Substitutions in a nanobody against an Asp23/Gls24 family protein

The target is an Asp23/Gls24 family envelope stress response protein from Bacillota: MLNKNKFKNGSVKISNDIVNKIAGTSALEVEGVSALIGTMGEKITNPKKGVMKATEVEIGRDYVIVSINLVLDSESKIPETTKSVQNKVKSDIENMTGLSVSQVNINVVGIDYN

The starting nanobody, numbered sequentially along its chain: EVQLVESGGGLVQPGGSLRLSCAASGFTISDYVMAWFRQAPGKEREFVAESILPGFLEYGASVVGRFTMSRDDSKNTVYLQMNSLRAEDTAVYYCAAVPVSEGSDDYSYWGQGTLVTVSS

Co-folded model of the target and the binder:
């Protein structure tokens, strides 16, 4: 089992790319999420391609802040789906790294009607 | 000195199974992204599997559902369980590693490989 205290205590640094990959992959796994929108406007639907560029992560001494732009499918209820994304992303980062996630900021930038 | 040593390759019939091991020395795998790649004769090296962190595993499309990667940090070793083997799985299999501080796209260390041949 990974000793997660090493990231929390700062004994071993974890790259922002790895945390971004966790966040984006987790968000895409939530039912109702159609895509993520990257910083250059790219639509990201595959967790193995470009997902590290779909999220923004700030890793501080005592906190992680994640920001995500979502496209939801047309049958999604925005409050329920965004809450599910927040919970999944926070839980996965904390379980995998031991870091404390202070905020997961969700912006629903579109609805996919087909 | 940093080393990755693969083992467990051999000749196996189609539909069979093999388990590959990669023993690491000179570093602790718990701080590293660990991966398996393979290269068939005349082809480019192909991603097979990676363990980014314990519990965060990714697989290549050609092997998903058939291969399982695992790691045992206490033995400083990673494994690749290969089931339902096919002729196209014939390749030299390589273990690779990169520190989690650097990310998962450019592996720093590579083993010498172990040959898997799937043939009747």
């Amino acid at each position: 089992m990974l000793n997660k205290n090493k990231f929390k205590n700062g004994s071993v640094k974890i790259s922002n790319d790895i945390v971004n990959k966790i966040a984006g992959t987790s968000a895409l796994e939530v039912e109702g999420v159609s895509a993520l929108i990257g910083t250059m406007g790219e639509k990201i639907t595959n967790p193995k391609k470009g997902v590290m560029k779909a999220t923004e992560v700030e890793i501080g001494r005592d906190y992680v802040i994640v920001s995500i732009n979502l496209v939801l499918d047309s049958e999604s209820k925005i409050p329920e789906t965004t809450k599910s994304v927040q919970n999944k992303v926070k839980s996965d980062i904390e379980n995998m790294t031991g870091l404390s996630v202070s905020q997961v900021n969700i912006n629903v930038v579109g609805i996919d009607y087909n | 000195e940093v080393q990755l040593v693969e083992s467990g390759g051999g000749l196996v019939q189609p539909g069979g199974s093999l388990r590959l091991s990669c023993a690491a020395s000179g570093f602790t795998i718990s701080d590293y992204v660990m991966a398996w790649f393979r290269q068939a004769p005349g082809k480019e090296r192909e991603f097979v599997a990676e363990s980014i962190l314990p519990g965060f595993l990714e697989y290549g499309a050609s092997v998903v559902g058939r291969f399982t990667m695992s790691r045992d940090d206490s033995k400083n070793t990673v494994y690749l369980q290969m089931n339902s083997l096919r002729a196209e799985d014939t390749a030299v299999y390589y273990c690779a590693a990169v520190p989690v501080s650097e990310g998962s796209d450019d592996y720093s260390y590579w083993g010498q490989g172990t040959l898997v041949t799937v043939s009747s």

Every structure and every shift in binding described here is a computed prediction, untested by experiment.

What happens when the nanobody takes I52M in CDR2 with G103S and S104G in CDR3? Result: the design is far less likely to bind, by the model. In the parent sequence, I52 rests against the target's helical residues I18 and K21, while G103 and S104 only graze the target. The variant has no reliable placement, so its contacts cannot tell us which substitution matters.

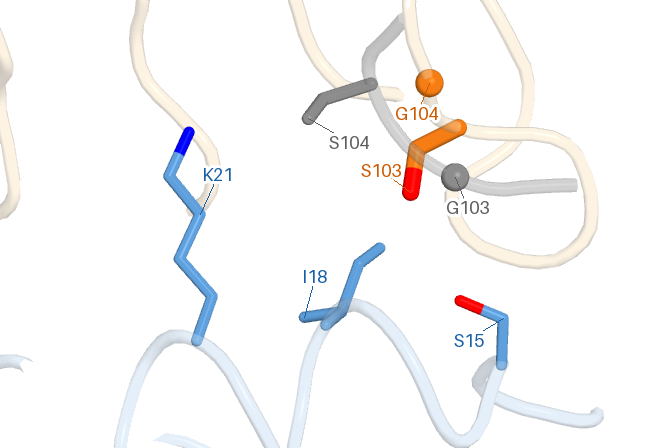
G103S and S104G overlaid on the parent's pose near target S15, I18 and K21, with old side chains gray, new ones orange and target residues blue. Here and below, any dashes link polar atoms that lie close in one sampled model; the text goes by what most predictions agree on, which may be fewer bonds.

How do G55Y and F56K in CDR2 fare with S101N in CDR3? Result: the set is predicted to be strongly deleterious, and the model cannot settle on a complex. F56 originally lies against target K21, I22, T25 and M96, G55 skims M96, and S101 meets K13. Lysine plausibly suits that largely nonpolar patch poorly and repels K21, though it is not tested alone.

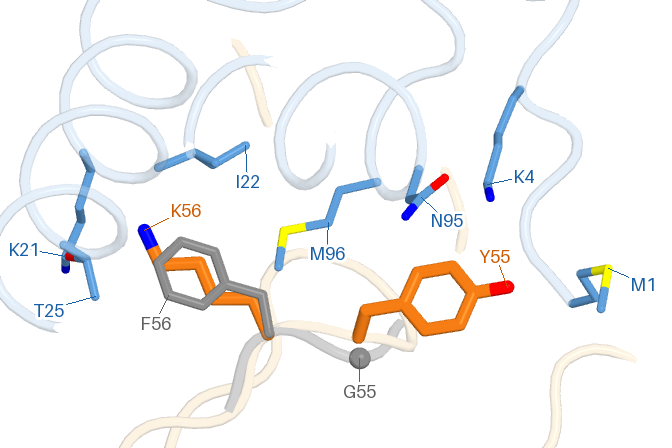
F56K and G55Y overlaid on the parent's pose near target K21, I22, T25 and M96.

What does G103Y do by itself in CDR3? Result: it is predicted to be beneficial, and this design becomes the parent sequence. Glycine only brushes target S15 and I18. Tyrosine makes a backbone hydrogen bond to S15 and packs against target D17, I18 and M52. The added ring surface seems to outweigh losing the salt bridge from nanobody E50 to target K21 and the contact of F56 with target T25.

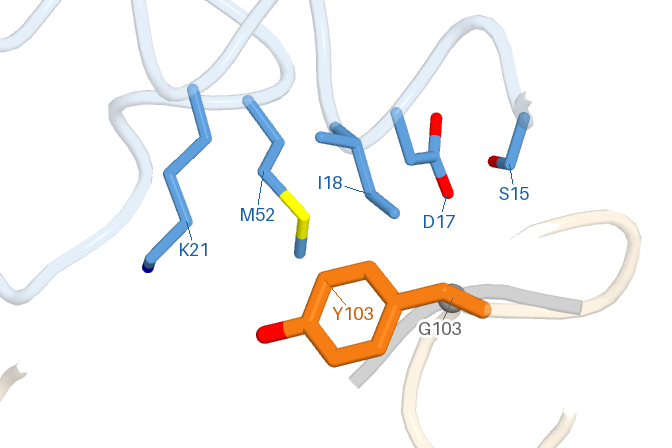
G103Y with target S15, D17, I18, K21 and M52.

How about E50Q in CDR2 with V100Q and S101D in CDR3? Result: by the model, binding becomes much less likely. Position 50 remains marginal. Q100 keeps valine's contacts with target S15 and I18 but loses F7. D101 gives up a backbone hydrogen bond with target K13 and forms a salt bridge with K6, while nanobody S30 and D31 lose their bonds to that lysine. The new charge pair may simply displace an existing one.

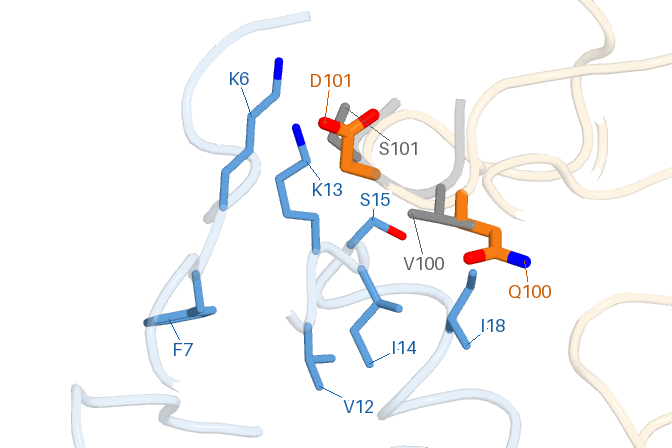
V100Q and S101D with target K6, F7, K13, S15 and I18.

What follows from L53W in CDR2? Result: the substitution is predicted to be deleterious. Leucine sits against target F7, I18 and M96; tryptophan keeps these and also reaches L2, I14, I22 and T97. The contacts do not explain the decline. The larger ring may fit awkwardly, and touching more of the target need not mean fitting it better.

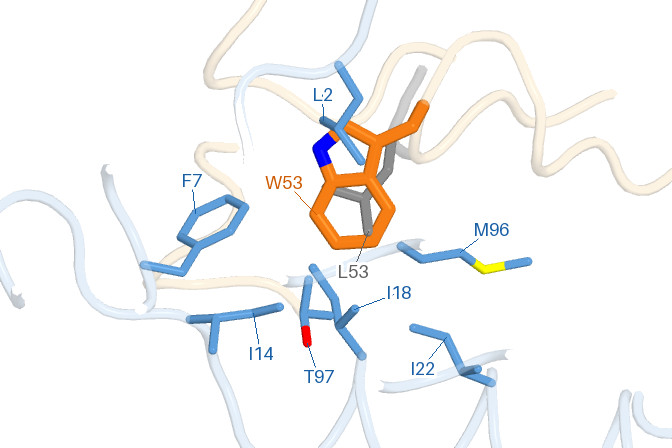
L53W with target L2, F7, I14, I18, I22, M96 and T97.

And D31S in CDR1? Result: this design is less likely to bind, by the model. Aspartate forms a salt bridge with target K6, whereas serine makes no lasting contact. The backbone hydrogen bond from nanobody S30 to K6 also goes, as does the packing of V100 on target F7. The negative charge appears to anchor this loop.

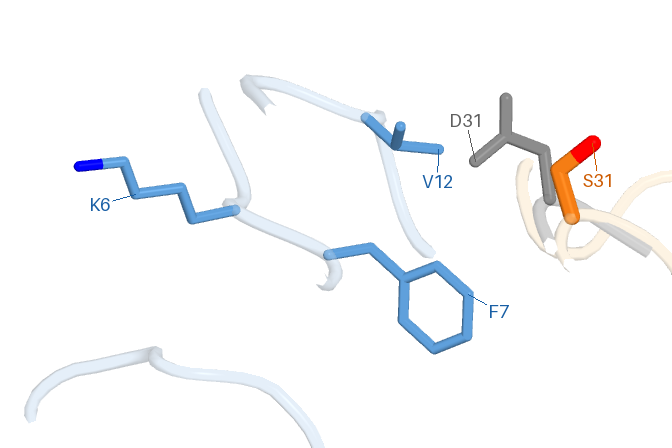
D31S with target K6, F7 and V12.

What comes of V33T, L53I and V100M, one in each CDR? Result: a large deleterious effect is predicted, with no dependable binding position. V33 is peripheral, but L53 and V100 both press on target F7 and I18. Their replacements are also hydrophobic, so shape may matter here, although the threonine could contribute too.

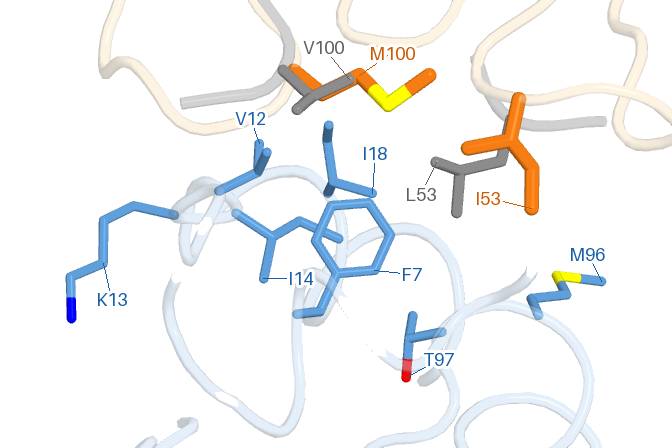
L53I and V100M overlaid on the parent's pose near target F7, I14, I18 and M96.

How does the nanobody respond to I52L and G55D in CDR2 plus D106P in CDR3? Result: the model finds it more likely to bind, and all three enter the parent sequence. L52 keeps isoleucine's contact with target I18 but releases K21, which now forms a salt bridge with nanobody E50 and a hydrogen bond with Y103. D55 gains contact with target M96, and position 106 stays off the interface. Better polar pairing around K21 may explain the gain, but no single substitution can be credited.

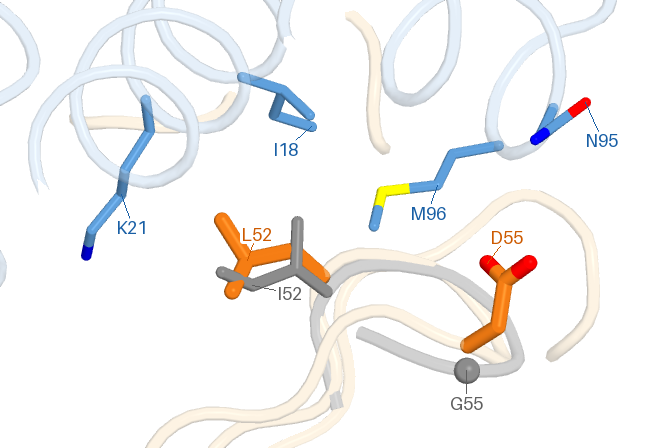
I52L and G55D with target I18, K21, N95 and M96.

What if D31Y in CDR1 joins Y103G and S104R in CDR3? Result: the combination is predicted to be highly deleterious. Y31 still touches target K6 and V12 but cannot form the salt bridge. G103 abandons tyrosine's packing on target D17, I18 and K21 and its hydrogen bond to K21. R104 bonds to D17 through the backbone, but brings a positive charge close to K21, where repulsion is likely.

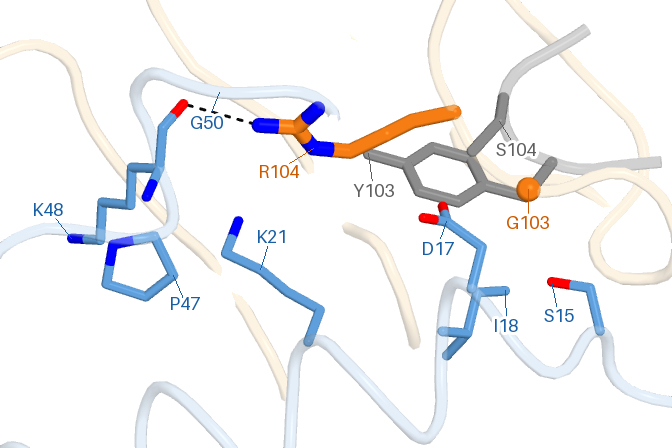
S104R and Y103G with target S15, D17, I18 and K21.

What is the effect of V98I, D105G and S108A, all in CDR3? Result: they are predicted to be beneficial together and are carried into the parent sequence. None of these positions touches the target steadily, before or after. Nanobody V100 does gain a further backbone hydrogen bond to target S15, so the effect may be indirect, through the shape of the loop.

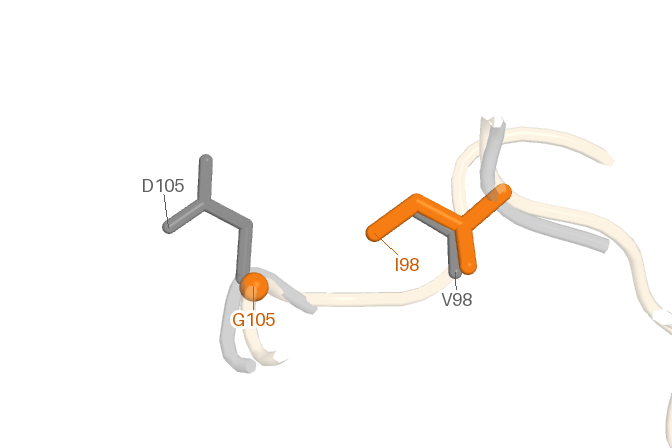
V98I and D105G, with no target residue near enough to be drawn.

Where do L52I in CDR2 and S101T and Y103K in CDR3 lead? Result: the design is much less likely to bind, by the model, and its placement is uncertain. In the parent sequence, L52 and Y103 cover target I18, Y103 hydrogen-bonds to K21, and S101 pairs with the K13 backbone. A lysine at 103 could repel K21, but the substitutions cannot be separated.

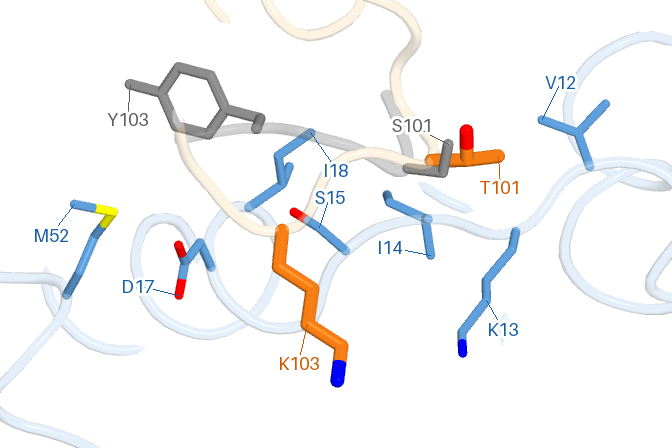
Y103K and S101T overlaid on the parent's pose near target K13, S15, D17 and I18.

What about D31G in CDR1, L53V in CDR2 and V100L in CDR3? Result: the predicted effect is severely deleterious. G31 loses target K6 and V12. The shorter V53 retains M96 but no longer reaches F7, I14 or I18. L100 keeps the bonds to S15 and contact with I18, yet trades F7 for I14. Both the charge anchor and the hydrophobic packing appear eroded.

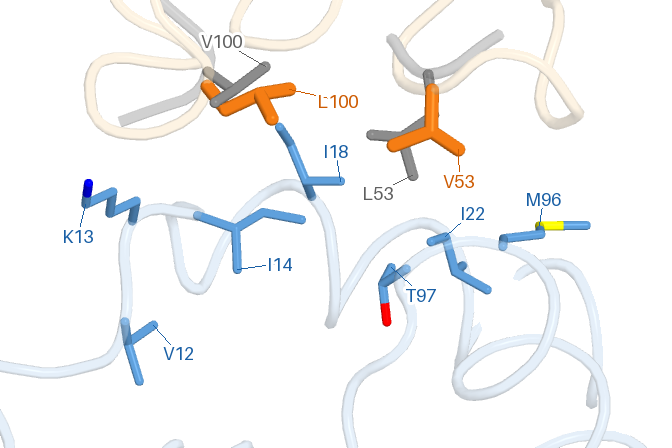
V100L and L53V with target V12, I14, I18 and M96.

How do L52I in CDR2 and V100F and Y103D in CDR3 compare? Result: binding is far less likely by the model, which finds no convincing complex. All three original residues lie against target I18. Phenylalanine may crowd that surface and aspartate may cover it poorly, but neither idea is tested separately.

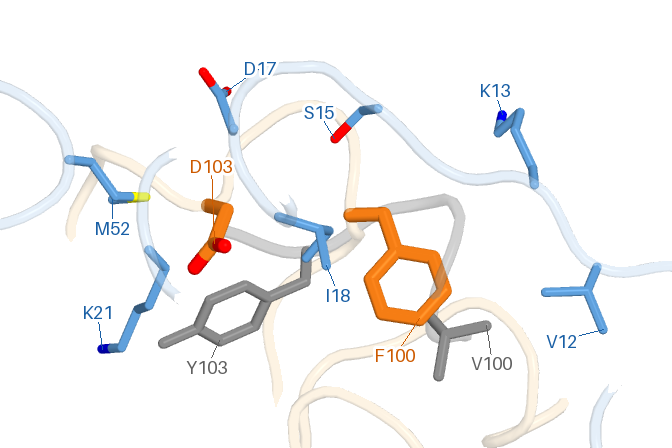
Y103D and V100F with target K13, S15, D17, I18 and K21.

What does Y103R alone do in CDR3? Result: it is predicted to be strongly deleterious, leaving no trustworthy binding arrangement. Tyrosine packs on target I18 and hydrogen-bonds to S15 and K21. Arginine is also large, so size is evidently insufficient; its positive charge probably sits badly between nonpolar I18 and positive K21.

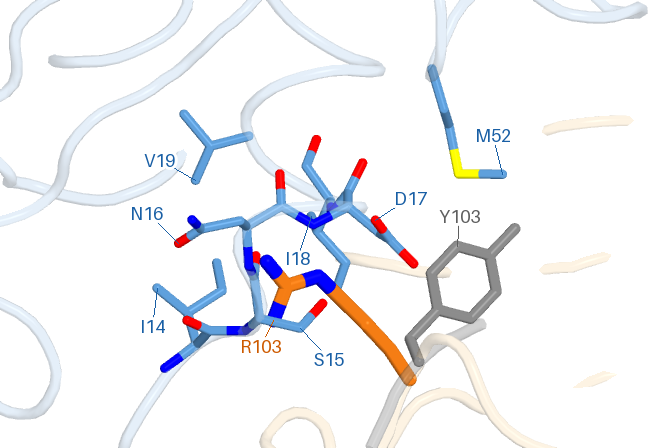
Y103R overlaid on the parent's pose near target S15, D17, I18 and M52.

What happens with D55L and F56L in CDR2 and Y103F in CDR3? Result: the model rates this design far less likely to bind and cannot place it reliably. In the parent sequence, D55 touches target M96 and F56 spans K21, I22 and M96. Leucine at 56 offers less surface, and phenylalanine at 103 lacks a hydroxyl to offer K21. Any of the three could be responsible.

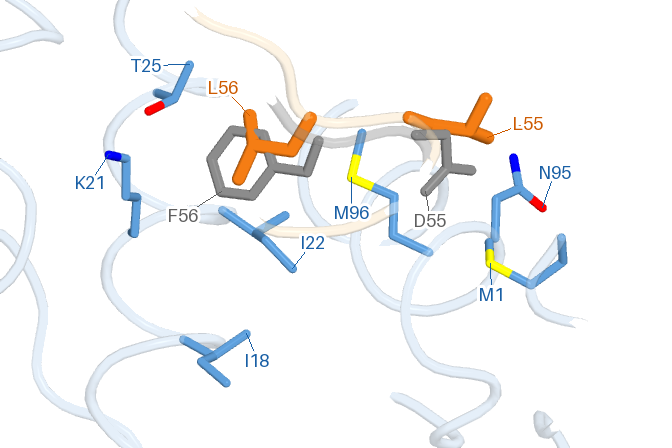
F56L and D55L with target I18, K21, I22 and M96.

How do E58Y and Y59K in CDR2 behave with V100L in CDR3? Result: the prediction is markedly deleterious, with the complex left unresolved. Originally E58 forms a salt bridge with target K21, the Y59 backbone bonds to K48, and V100 meets F7, S15 and I18. Removing an acid and adding a base near these lysines is plausibly unfavorable, though V100L may share the cost.

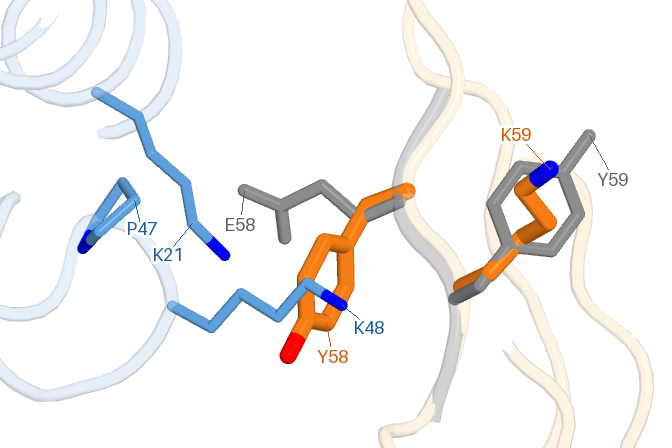
E58Y and Y59K overlaid on the parent's pose near target K21, P47 and K48.

What does Y103G do on its own in CDR3? Result: the substitution is predicted to be deleterious. Glycine merely skirts target S15 and I18, losing tyrosine's packing and its hydrogen bonds to S15 and K21. Nanobody V100 and S104 also lose backbone bonds, to target S15 and D17 respectively. The ring therefore seems to support its neighbors as well.

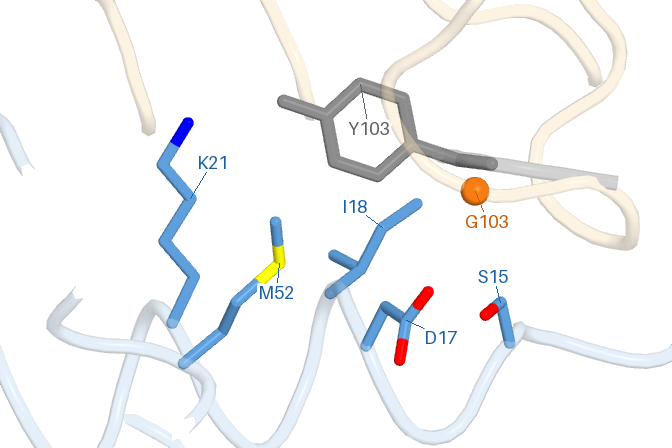
Y103G with target S15, D17, I18, K21 and M52.

The best design overall carries I52L, G55D, V98I, G103Y, D105G, D106P and S108A. By the model, it is far more likely to bind than the starting nanobody, and its interface is predicted with confidence.

Its sequence is: EVQLVESGGGLVQPGGSLRLSCAASGFTISDYVMAWFRQAPGKEREFVAESLLPDFLEYGASVVGRFTMSRDDSKNTVYLQMNSLRAEDTAVYYCAAIPVSEYSGPYAYWGQGTLVTVSS

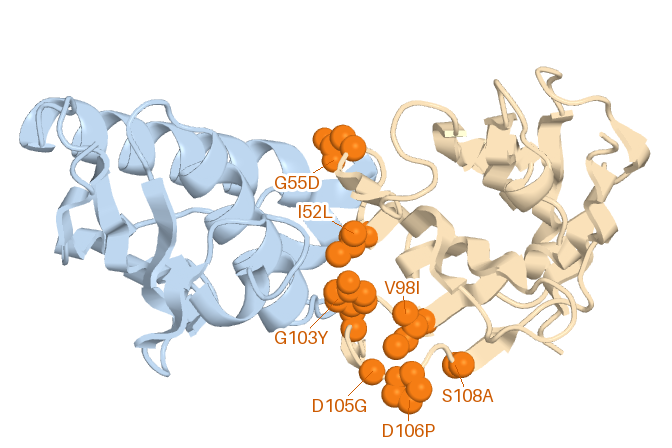
The whole final complex, with the target pale blue, the nanobody pale orange and side chains that differ from the start as orange spheres.

What, then, does this target want? The predictions favor well-fitted hydrophobic side chains over its F7, I14, I18, I22 and M96, supplied by nanobody L52, L53, F56 and V100. They favor acids facing its lysines: D31 for K6, and E50 and E58 for K21. They also favor a CDR3 whose backbone bonds to target K13, S15 and D17, with tyrosine at 103 covering I18 and reaching K21.

Single substitutions give the firmest guidance: keep aspartate at 31, leucine at 53 and tyrosine at 103, and avoid serine at 31, tryptophan at 53, and glycine or arginine at 103. More tentatively, the combined substitutions argue against positive charge near target K21 and against reshaping nanobody positions 56 and 100.